The site on this AraC-like DNA-binding protein from Alcaligenaceae posed a mixed chemical problem. Leucine, proline and aromatic side chains lay among charged groups and exposed loop backbone, so a binder had to cover greasy surface without leaving polar atoms stranded away from water.

Target sequence: MLGQPHNYREALLHNAPTPQPAYITRAQDYIAEHCGQPITINDIAAHAAISVRSLHAGFQHYHGTTPMAYLKLVRLQRVREELLRARASNTQTSVTQVALDWGFSHFGHFSNAYRRQFNELPSQTLRG

Starting nanobody (VHH): EVQLVESGGGLVQPGGSLRLSCAASGRTFSLGATGWFRQAPGQEREFVALIIFDDDSTDYSDSAKGRFTISRDNAKNTVYLQMNSLKPEDTGVYFCAARTKRNLKLGYWGQGTQVTVSS

Here is the predicted structure of the unmutated complex.
């Protein structure tokens, strides 16, 4: 396994996401890199070098979701990371400010989505 | 390179109104949104209102909805918060904050203006 690149990669990927077309990977990488910016579906599709329609079809087929729902998930993860950093450093911050910094303007909807994803409230993440 | 200055705070009786202003100077052409936050003593800063400059869409906290209106004057580089039907729980320091068109993070903050709702 470890002595061969192909076998080594395949062994590592046994616990990794299902293989997918390159345009899906390009879209996910773009989202991960630019999630702090007000990117649109057109921006994502252009970077992935595919139509918006095909991008939606691909995300639905391979992940059961939409590209913009995936962006939302990535942003929720970044909110959580920032809240954990603030807790660890005892930095003064607020959940609503961090949520807005990552594009969540409807706090009730954000809080519900956060709890669904992480099984705790954002305030619990920040305060413990 | 953006500076924000709030004004319009003061003492007002319950049920009264105030209009806050957030004047922006510097590289204001780069701004994409401005919002208002408030902080009462012993509490964390909370969101009040947001206006997004590309389509003038707005959003409000539950406590502000129906009572407060955010608006802007492009020519004056100023964002306003009209606060009506004020309550004692609206008391606090009000901050405006802005972000560029390229960043979701609110990177520019004013110094704050005090709003006190009391008899």
């Amino acid at each position: 396994m470890l002595g061969q690149p192909h076998n080594y990669r395949e062994a590592l990927l046994h616990n990794a996401p299902t293989p997918q077309p390159a345009y899906i990977t390009r879209a996910q990488d773009y989202i991960a890199e630019h999630c702090g910016q007000p990117i649109t579906i057109n921006d994502i599709a252009a970077h992935a070098a595919i139509s918006v329609r095909s991008l939606h079809a691909g995300f639905q087929h391979y992940h059961g979701t939409t590209p913009m729902a995936y962006l939302k998930l990535v942003r929720l993860q970044r909110v959580r990371e920032e809240l954990l950093r603030a807790r660890a450093s005892n930095t003064q911050t607020s959940v609503t400010q961090v949520a807005l910094d990552w594009g969540f303007s409807h706090f009730g909807h954000f809080s519900n989505a956060y709890r669904r994803q992480f099984n705790e409230l954002p305030s619990q993440t920040l305060r413990g | 390179e953006v500076q924000l200055v709030e004004s319009g705070g003061g003492l007002v009786q319950p049920g009264g109104s105030l209009r806050l202003s957030c004047a922006a100077s510097g590289r204001t052409f780069s701004l994409g949104a401005t919002g208002w936050f408030r902080q009462a003593p012993g509490q964390e800063r909370e969101f009040v209102a947001l206006i997004i400059f590309d389509d003038d869409s707005t959003d409000y906290s539950d406590s502000a909805k129906g009572r407060f209106t955010i608006s802007r004057d492009n020519a004056k580089n100023t964002v306003y918060l009209q606060m009506n039907s004020l309550k004692p729980e609206d008391t606090g320091v009000y901050f405006c904050a802005a972000r560029t068109k390229r960043n979701l993070k609110l990177g520019y903050w004013g110094q704050g203006t005090q709003v006190t709702v009391s008899s």

Every structure here, and every gain, loss or tie, was estimated by computation rather than measured. Residues are numbered sequentially along each chain, not by an antibody scheme.

In the starting model, the binder's framework residues F37, F47 and W109 rested on a target helix carrying T96, Q97 and L100, while binder E44 and R45 met target S94. In CDR2, D59 hydrogen-bonded to target H106. In CDR3, L104 lay against target G36, Q37, P38, W102 and G103, K105 against target D101, and L106 against target L100. Each variant was compared with the parent sequence, meaning the best design up to that point.

## Variant 1: positions 104 and 105

The binder swaps L104→S and K105→R were predicted to destabilize the complex severely. L104 had covered the target's G36–P38 loop and W102, with a backbone hydrogen bond to G36, while K105 had leaned on target D101. The variant had no reliable pose. Serine gave up most of leucine's nonpolar surface whereas arginine kept the charge, making serine the likelier culprit, though the pair could not be separated.

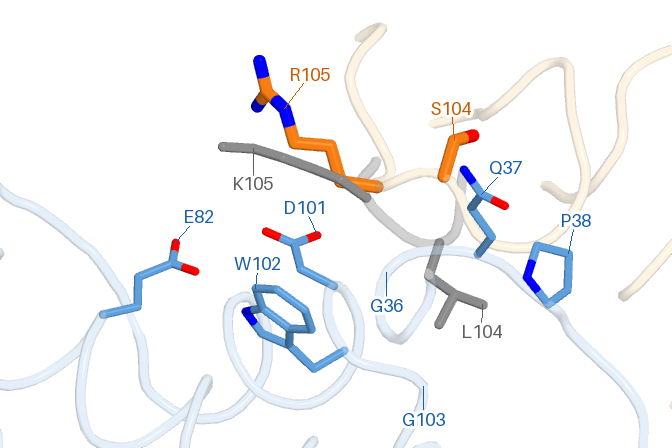
L104→S and K105→R on the parent's pose near target G36, P38, D101 and W102, with old side chains gray, new ones orange and target residues blue. Throughout, dashed lines are the polar contacts of just the one model drawn; the text counts only contacts that most of the models share.

## Variant 2: positions 102 and 103

Combining R102→V and N103→L in CDR3 gave a large predicted loss. Binder R102 had only grazed target Q37 and P38, and binder N103 had grazed G36 and P38. With both made hydrophobic, the binder could not be placed confidently. Such faint contacts did not explain so large an effect.

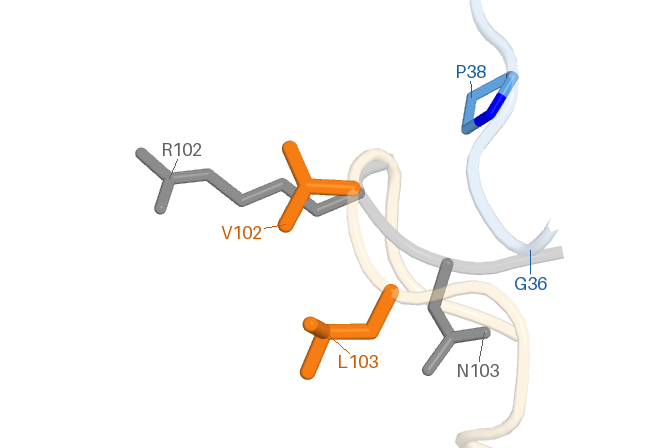
R102→V and N103→L overlaid on the parent's pose, with target G36 and P38.

## Variant 3: positions 102 and 105

R102→W with K105→H was predicted to be very harmful. Two long, positive binder side chains became rings, one at the fringe of target Q37 and P38 and one against target D101, and no dependable pose emerged. Histidine, shorter and mostly neutral, may have suited the aspartate less well than lysine, but tryptophan could also have been responsible.

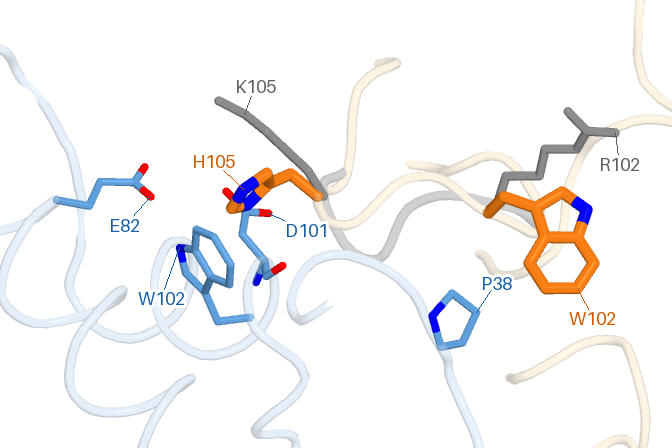
R102→W and K105→H laid onto the parent's pose, with target P38, E82, D101 and W102.

## Variant 4: positions 103 and 104

A large predicted loss followed N103→S and L104→D. Binder N103 had made little contact, but L104 had spanned the target's loop and W102. The variant's placement was uncertain. Aspartate would have put a short, charged group against that largely nonpolar patch, a plausible cost, although the serine's share was unknown.

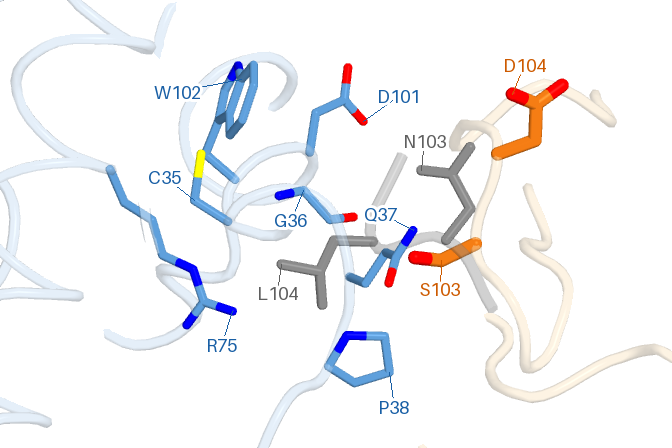
N103→S and L104→D on the parent's pose, with target G36, Q37, P38, R75, D101 and W102.

## Variant 5: position 99

On its own, R99→Q was predicted to destabilize the complex greatly. This CDR3 arginine had only brushed target L100, yet glutamine left no credible pose. Direct contact did not account for that. The arginine may have supported the shape of CDR3 or supplied useful positive charge near target D101.

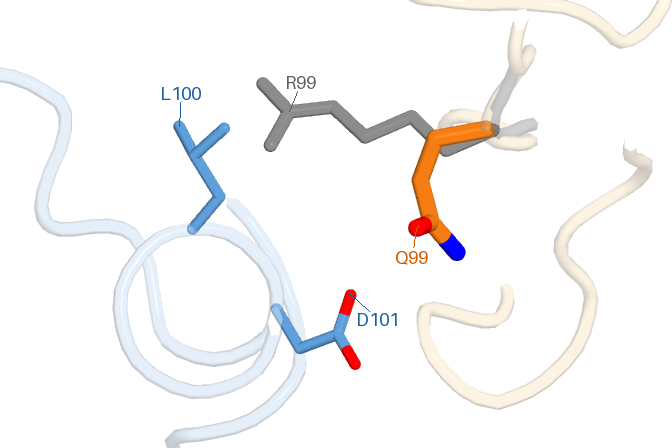
R99→Q overlaid on the parent's pose, with target L100 and D101.

## Variant 6: positions 102 and 103

The pair R102→S and N103→R was predicted to stabilize the complex. In effect, the binder's arginine moved one place along CDR3, preserving the net charge. S102 still skimmed target Q37 and P38, and R103 skimmed G36 and P38, just as their predecessors had. These contacts offered no explanation, and neither swap could be credited alone. Both were carried forward in the new parent sequence.

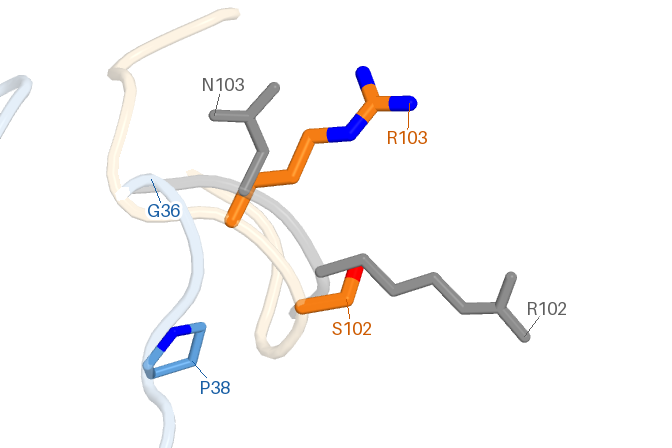
R102→S and N103→R beside target G36 and P38.

## Variant 7: position 99

R99→I brought a large predicted loss. The arginine's slight contact was with target L100, which a hydrophobic isoleucine might seem to suit, but the complex could no longer be modelled with confidence. Since both polar and nonpolar replacements had fared badly, arginine's length or charge probably mattered.

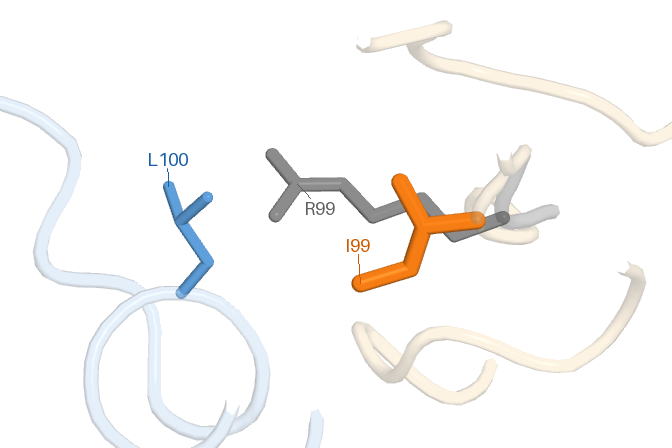
R99→I laid onto the parent's pose, with target L100.

## Variant 8: position 104

The single swap L104→D was predicted to be very harmful. In this parent, binder L104 reached target R75 as well as the G36–P38 loop, W102 and G103. Aspartate produced no reliable pose, despite the nearby positive charge. It sufficed for a large loss without any change at 103, probably because it removed nonpolar packing and brought an acid close to target D101.

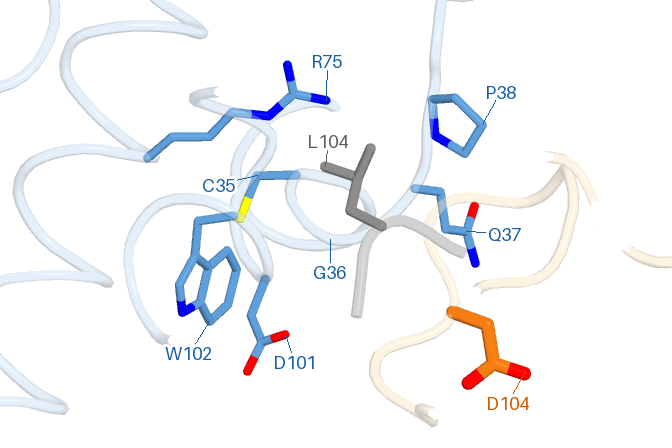
L104→D on the parent's pose, with target G36, Q37, P38, R75, D101 and W102.

## Variant 9: position 102

S102→N was predicted to be harmless, with no clear gain. The binder's asparagine made the same glancing contact with target Q37 and P38 as serine, suggesting that a slightly larger polar group had room but little to engage. The parent sequence kept serine.

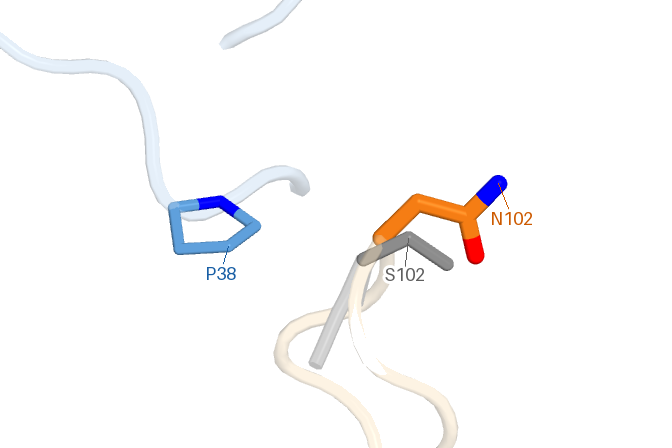
S102→N beside target P38.

## Variant 10: positions 102 and 103

Together, S102→W and R103→M were predicted to destabilize the complex sharply. Both binder positions had lain at the edge of the target's G36–P38 loop, and the variant had no trustworthy pose. As in variant 2, both had become hydrophobic and an arginine had gone. Either feature might have mattered, and the light contacts could not distinguish them.

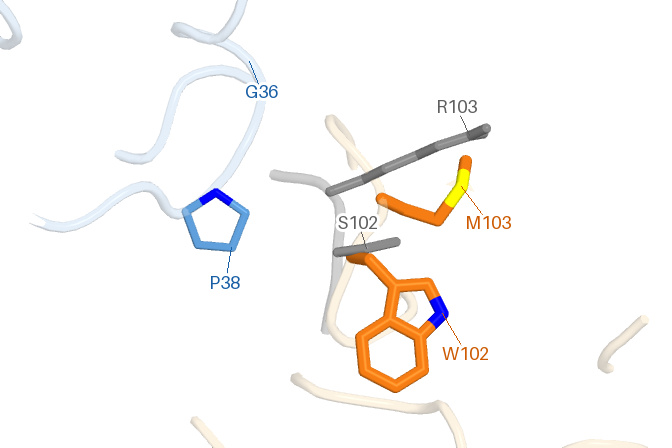
S102→W and R103→M overlaid on the parent's pose, with target G36 and P38.

## Variant 11: position 102

The predicted effect of S102→F was neutral. Despite its size, the binder's new ring hardly met target Q37 and P38. Elsewhere, binder D59 lost its hydrogen bond to the backbone of target H106, with no evident net cost. Hydrophobic bulk at 102 was therefore tolerable, at least with R103 beside it. The swap was not kept.

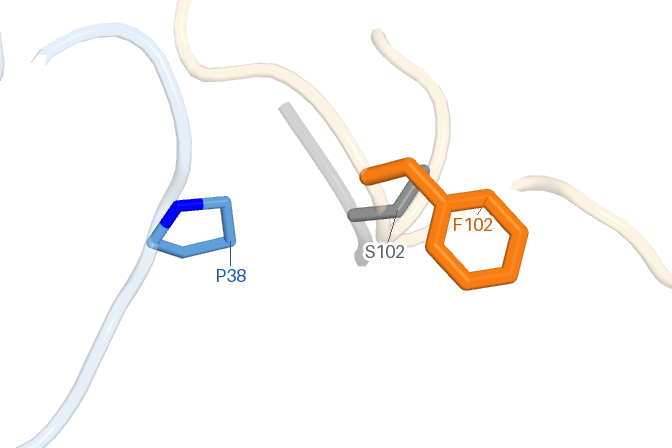
S102→F beside target P38.

## Variant 12: positions 50 and 106

L50→S in CDR2 and L106→H in CDR3 produced a large predicted loss. Binder L50 had lightly touched target L100 and S105, while L106 had pressed against L100 and hydrogen-bonded through its backbone to target D101. No convincing pose remained. Both swaps put polar groups near the target's leucine and may have spoiled its nonpolar cover, but neither was tested alone.

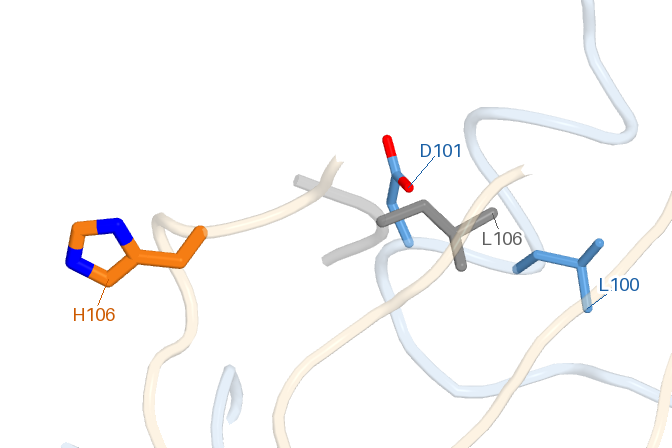
L106→H laid onto the parent's pose, with target L100 and D101.

## Variant 13: position 104

L104→Y was predicted to be helpful. The binder's tyrosine retained the backbone hydrogen bond to target G36 and leucine's contacts with the loop, R75, W102 and G103. It also reached target D101 and formed a hydrogen bond to R75. A ring tipped with a hydroxyl plausibly suited a nonpolar patch with a charged rim.

The gain came despite the loss of hydrogen bonds from binder D59 to the backbone of target H106, and between the backbones of binder K105 and target D101. Y104 joined S102 and R103 in the parent sequence.

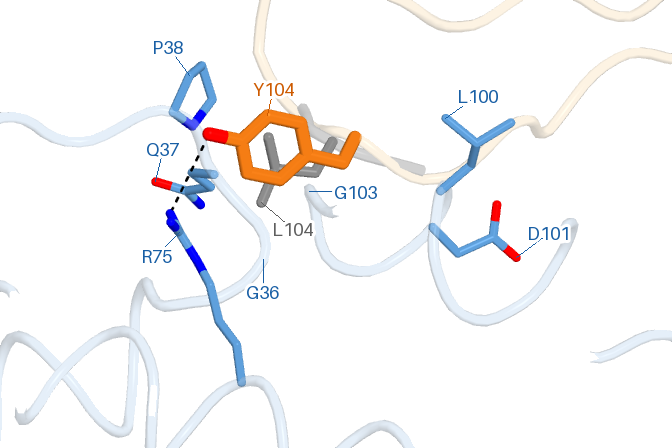
L104→Y among target G36, Q37, P38, R75, L100, D101 and G103.

## Variant 14: position 104

With Y104→E came a large predicted loss. Binder Y104 had combined broad packing with a hydrogen bond to target R75. Glutamate might in principle have paired with that arginine, but the variant had no dependable pose. As with aspartate, an acid apparently could not replace the nonpolar surface, and target D101 may have repelled it.

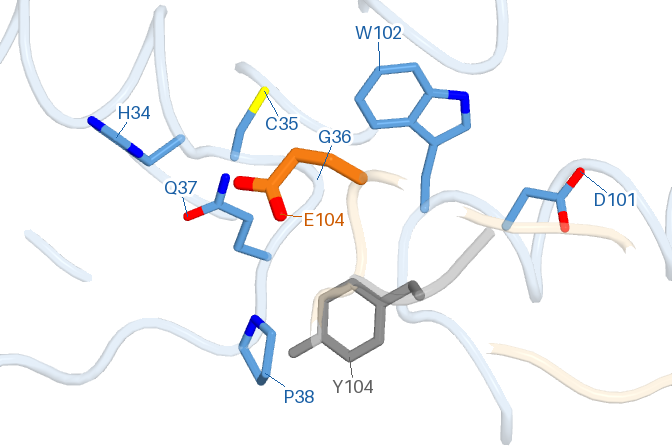
Y104→E on the parent's pose, with target G36, Q37, P38, D101 and W102.

## Variant 15: positions 50 and 104

L50→I with Y104→P was predicted to be very harmful. Binder L50 had scarcely touched target L100, whereas Y104 had bonded to both G36 and R75 of the target. The variant's placement was unreliable. Proline lacks the aromatic ring, the hydroxyl and a backbone NH, so it was the stronger suspect, though the conservative isoleucine swap was not cleared.

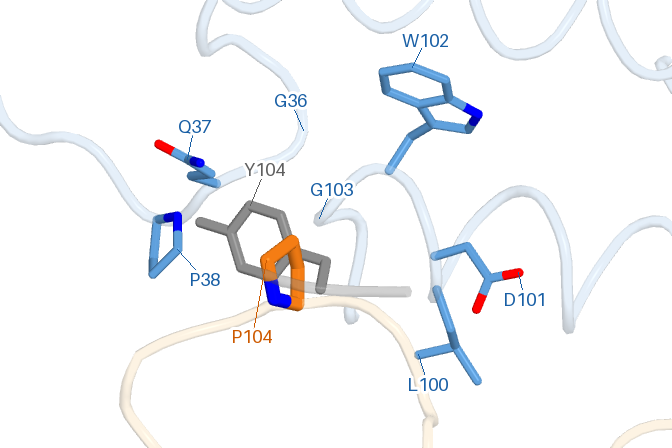
Y104→P with target G36, Q37, P38, D101 and W102.

## Variant 16: position 102

S102→T was predicted to leave stability about unchanged. Threonine added a methyl group but, like serine, only skimmed target Q37 and P38. This fitted the picture of a peripheral binder position, and serine stayed in the parent sequence.

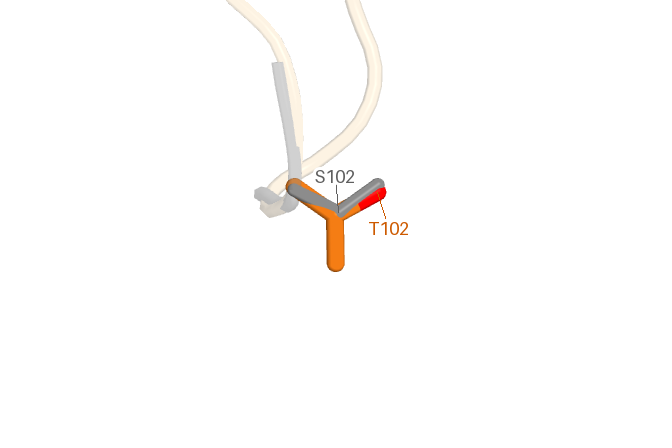
S102→T, with no target residue close enough to be drawn.

## Variant 17: positions 102 and 104

S102→F and Y104→W together were predicted to destabilize the complex, though less drastically than the acidic swaps. Binder F102 remained at the fringe of target Q37 and P38. W104 kept the backbone bond to target G36 and most of the packing, but lost the contact with D101 and traded the hydrogen bond to R75 for one to the backbone of Q37.

Binder K105 regained its backbone bond with target D101, and binder L106 settled against target L100, without offsetting the loss. Because S102→F had been neutral in an earlier parent, tryptophan was the likelier cause. Neither swap was kept.

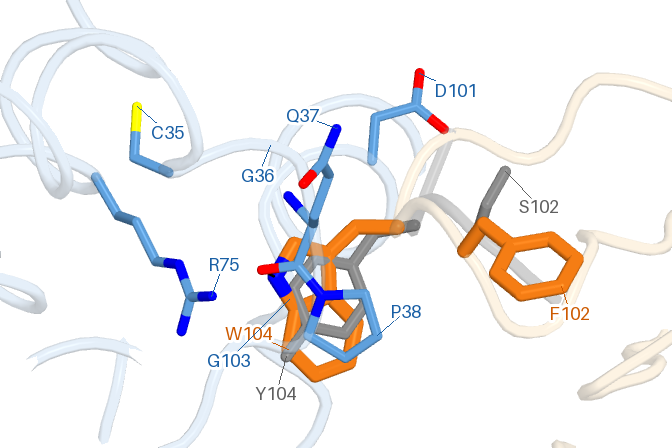
S102→F and Y104→W with target G36, Q37, P38, R75, D101 and G103.

## What the predictions favored

The best design was variant 13, carrying R102→S, N103→R and L104→Y. It showed a large predicted gain over the start, with a moderately confident modelled interface.

Final sequence: EVQLVESGGGLVQPGGSLRLSCAASGRTFSLGATGWFRQAPGQEREFVALIIFDDDSTDYSDSAKGRFTISRDNAKNTVYLQMNSLKPEDTGVYFCAARTKSRYKLGYWGQGTQVTVSS

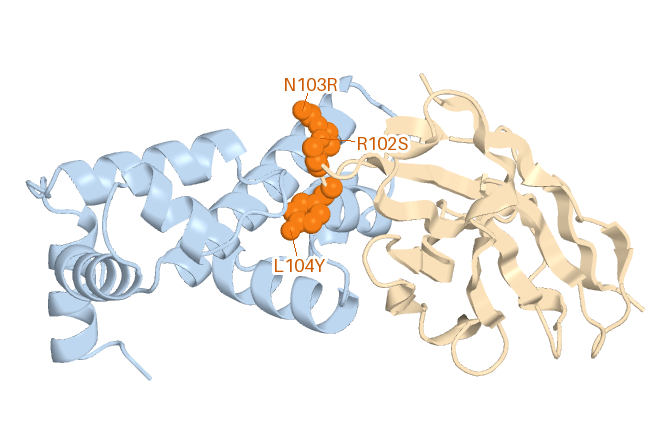
The whole final complex, with the target pale blue, the binder pale orange and side chains that differ from the start as orange spheres.

The predictions favored a binder whose position 104 covered the target's G36–P38 loop and W102 while bonding to the G36 backbone. Tyrosine did best, probably because it also hydrogen-bonded to target R75. Beside it, binder K105 formed a salt bridge with target D101, and L106 bonded to that residue through its backbone.

The framework supplied the rest of the modelled interface, although it was never varied. The aromatic F37, F47 and W109 together covered target T96, Q97, L100 and F107, while binder E44 paired with target R127 and the backbone of R45 bonded to target S94.

The predictions also favored arginine at binder position 99, despite its sparse contacts, and the pairing of S102 with R103, within which 102 accepted asparagine, threonine or phenylalanine. They argued most clearly against acids at 104 and against replacing R99. With less certainty, since these swaps came in pairs, they disfavored serine, proline or tryptophan at 104, replacing K105, polar residues at 50 and 106, and making both 102 and 103 hydrophobic.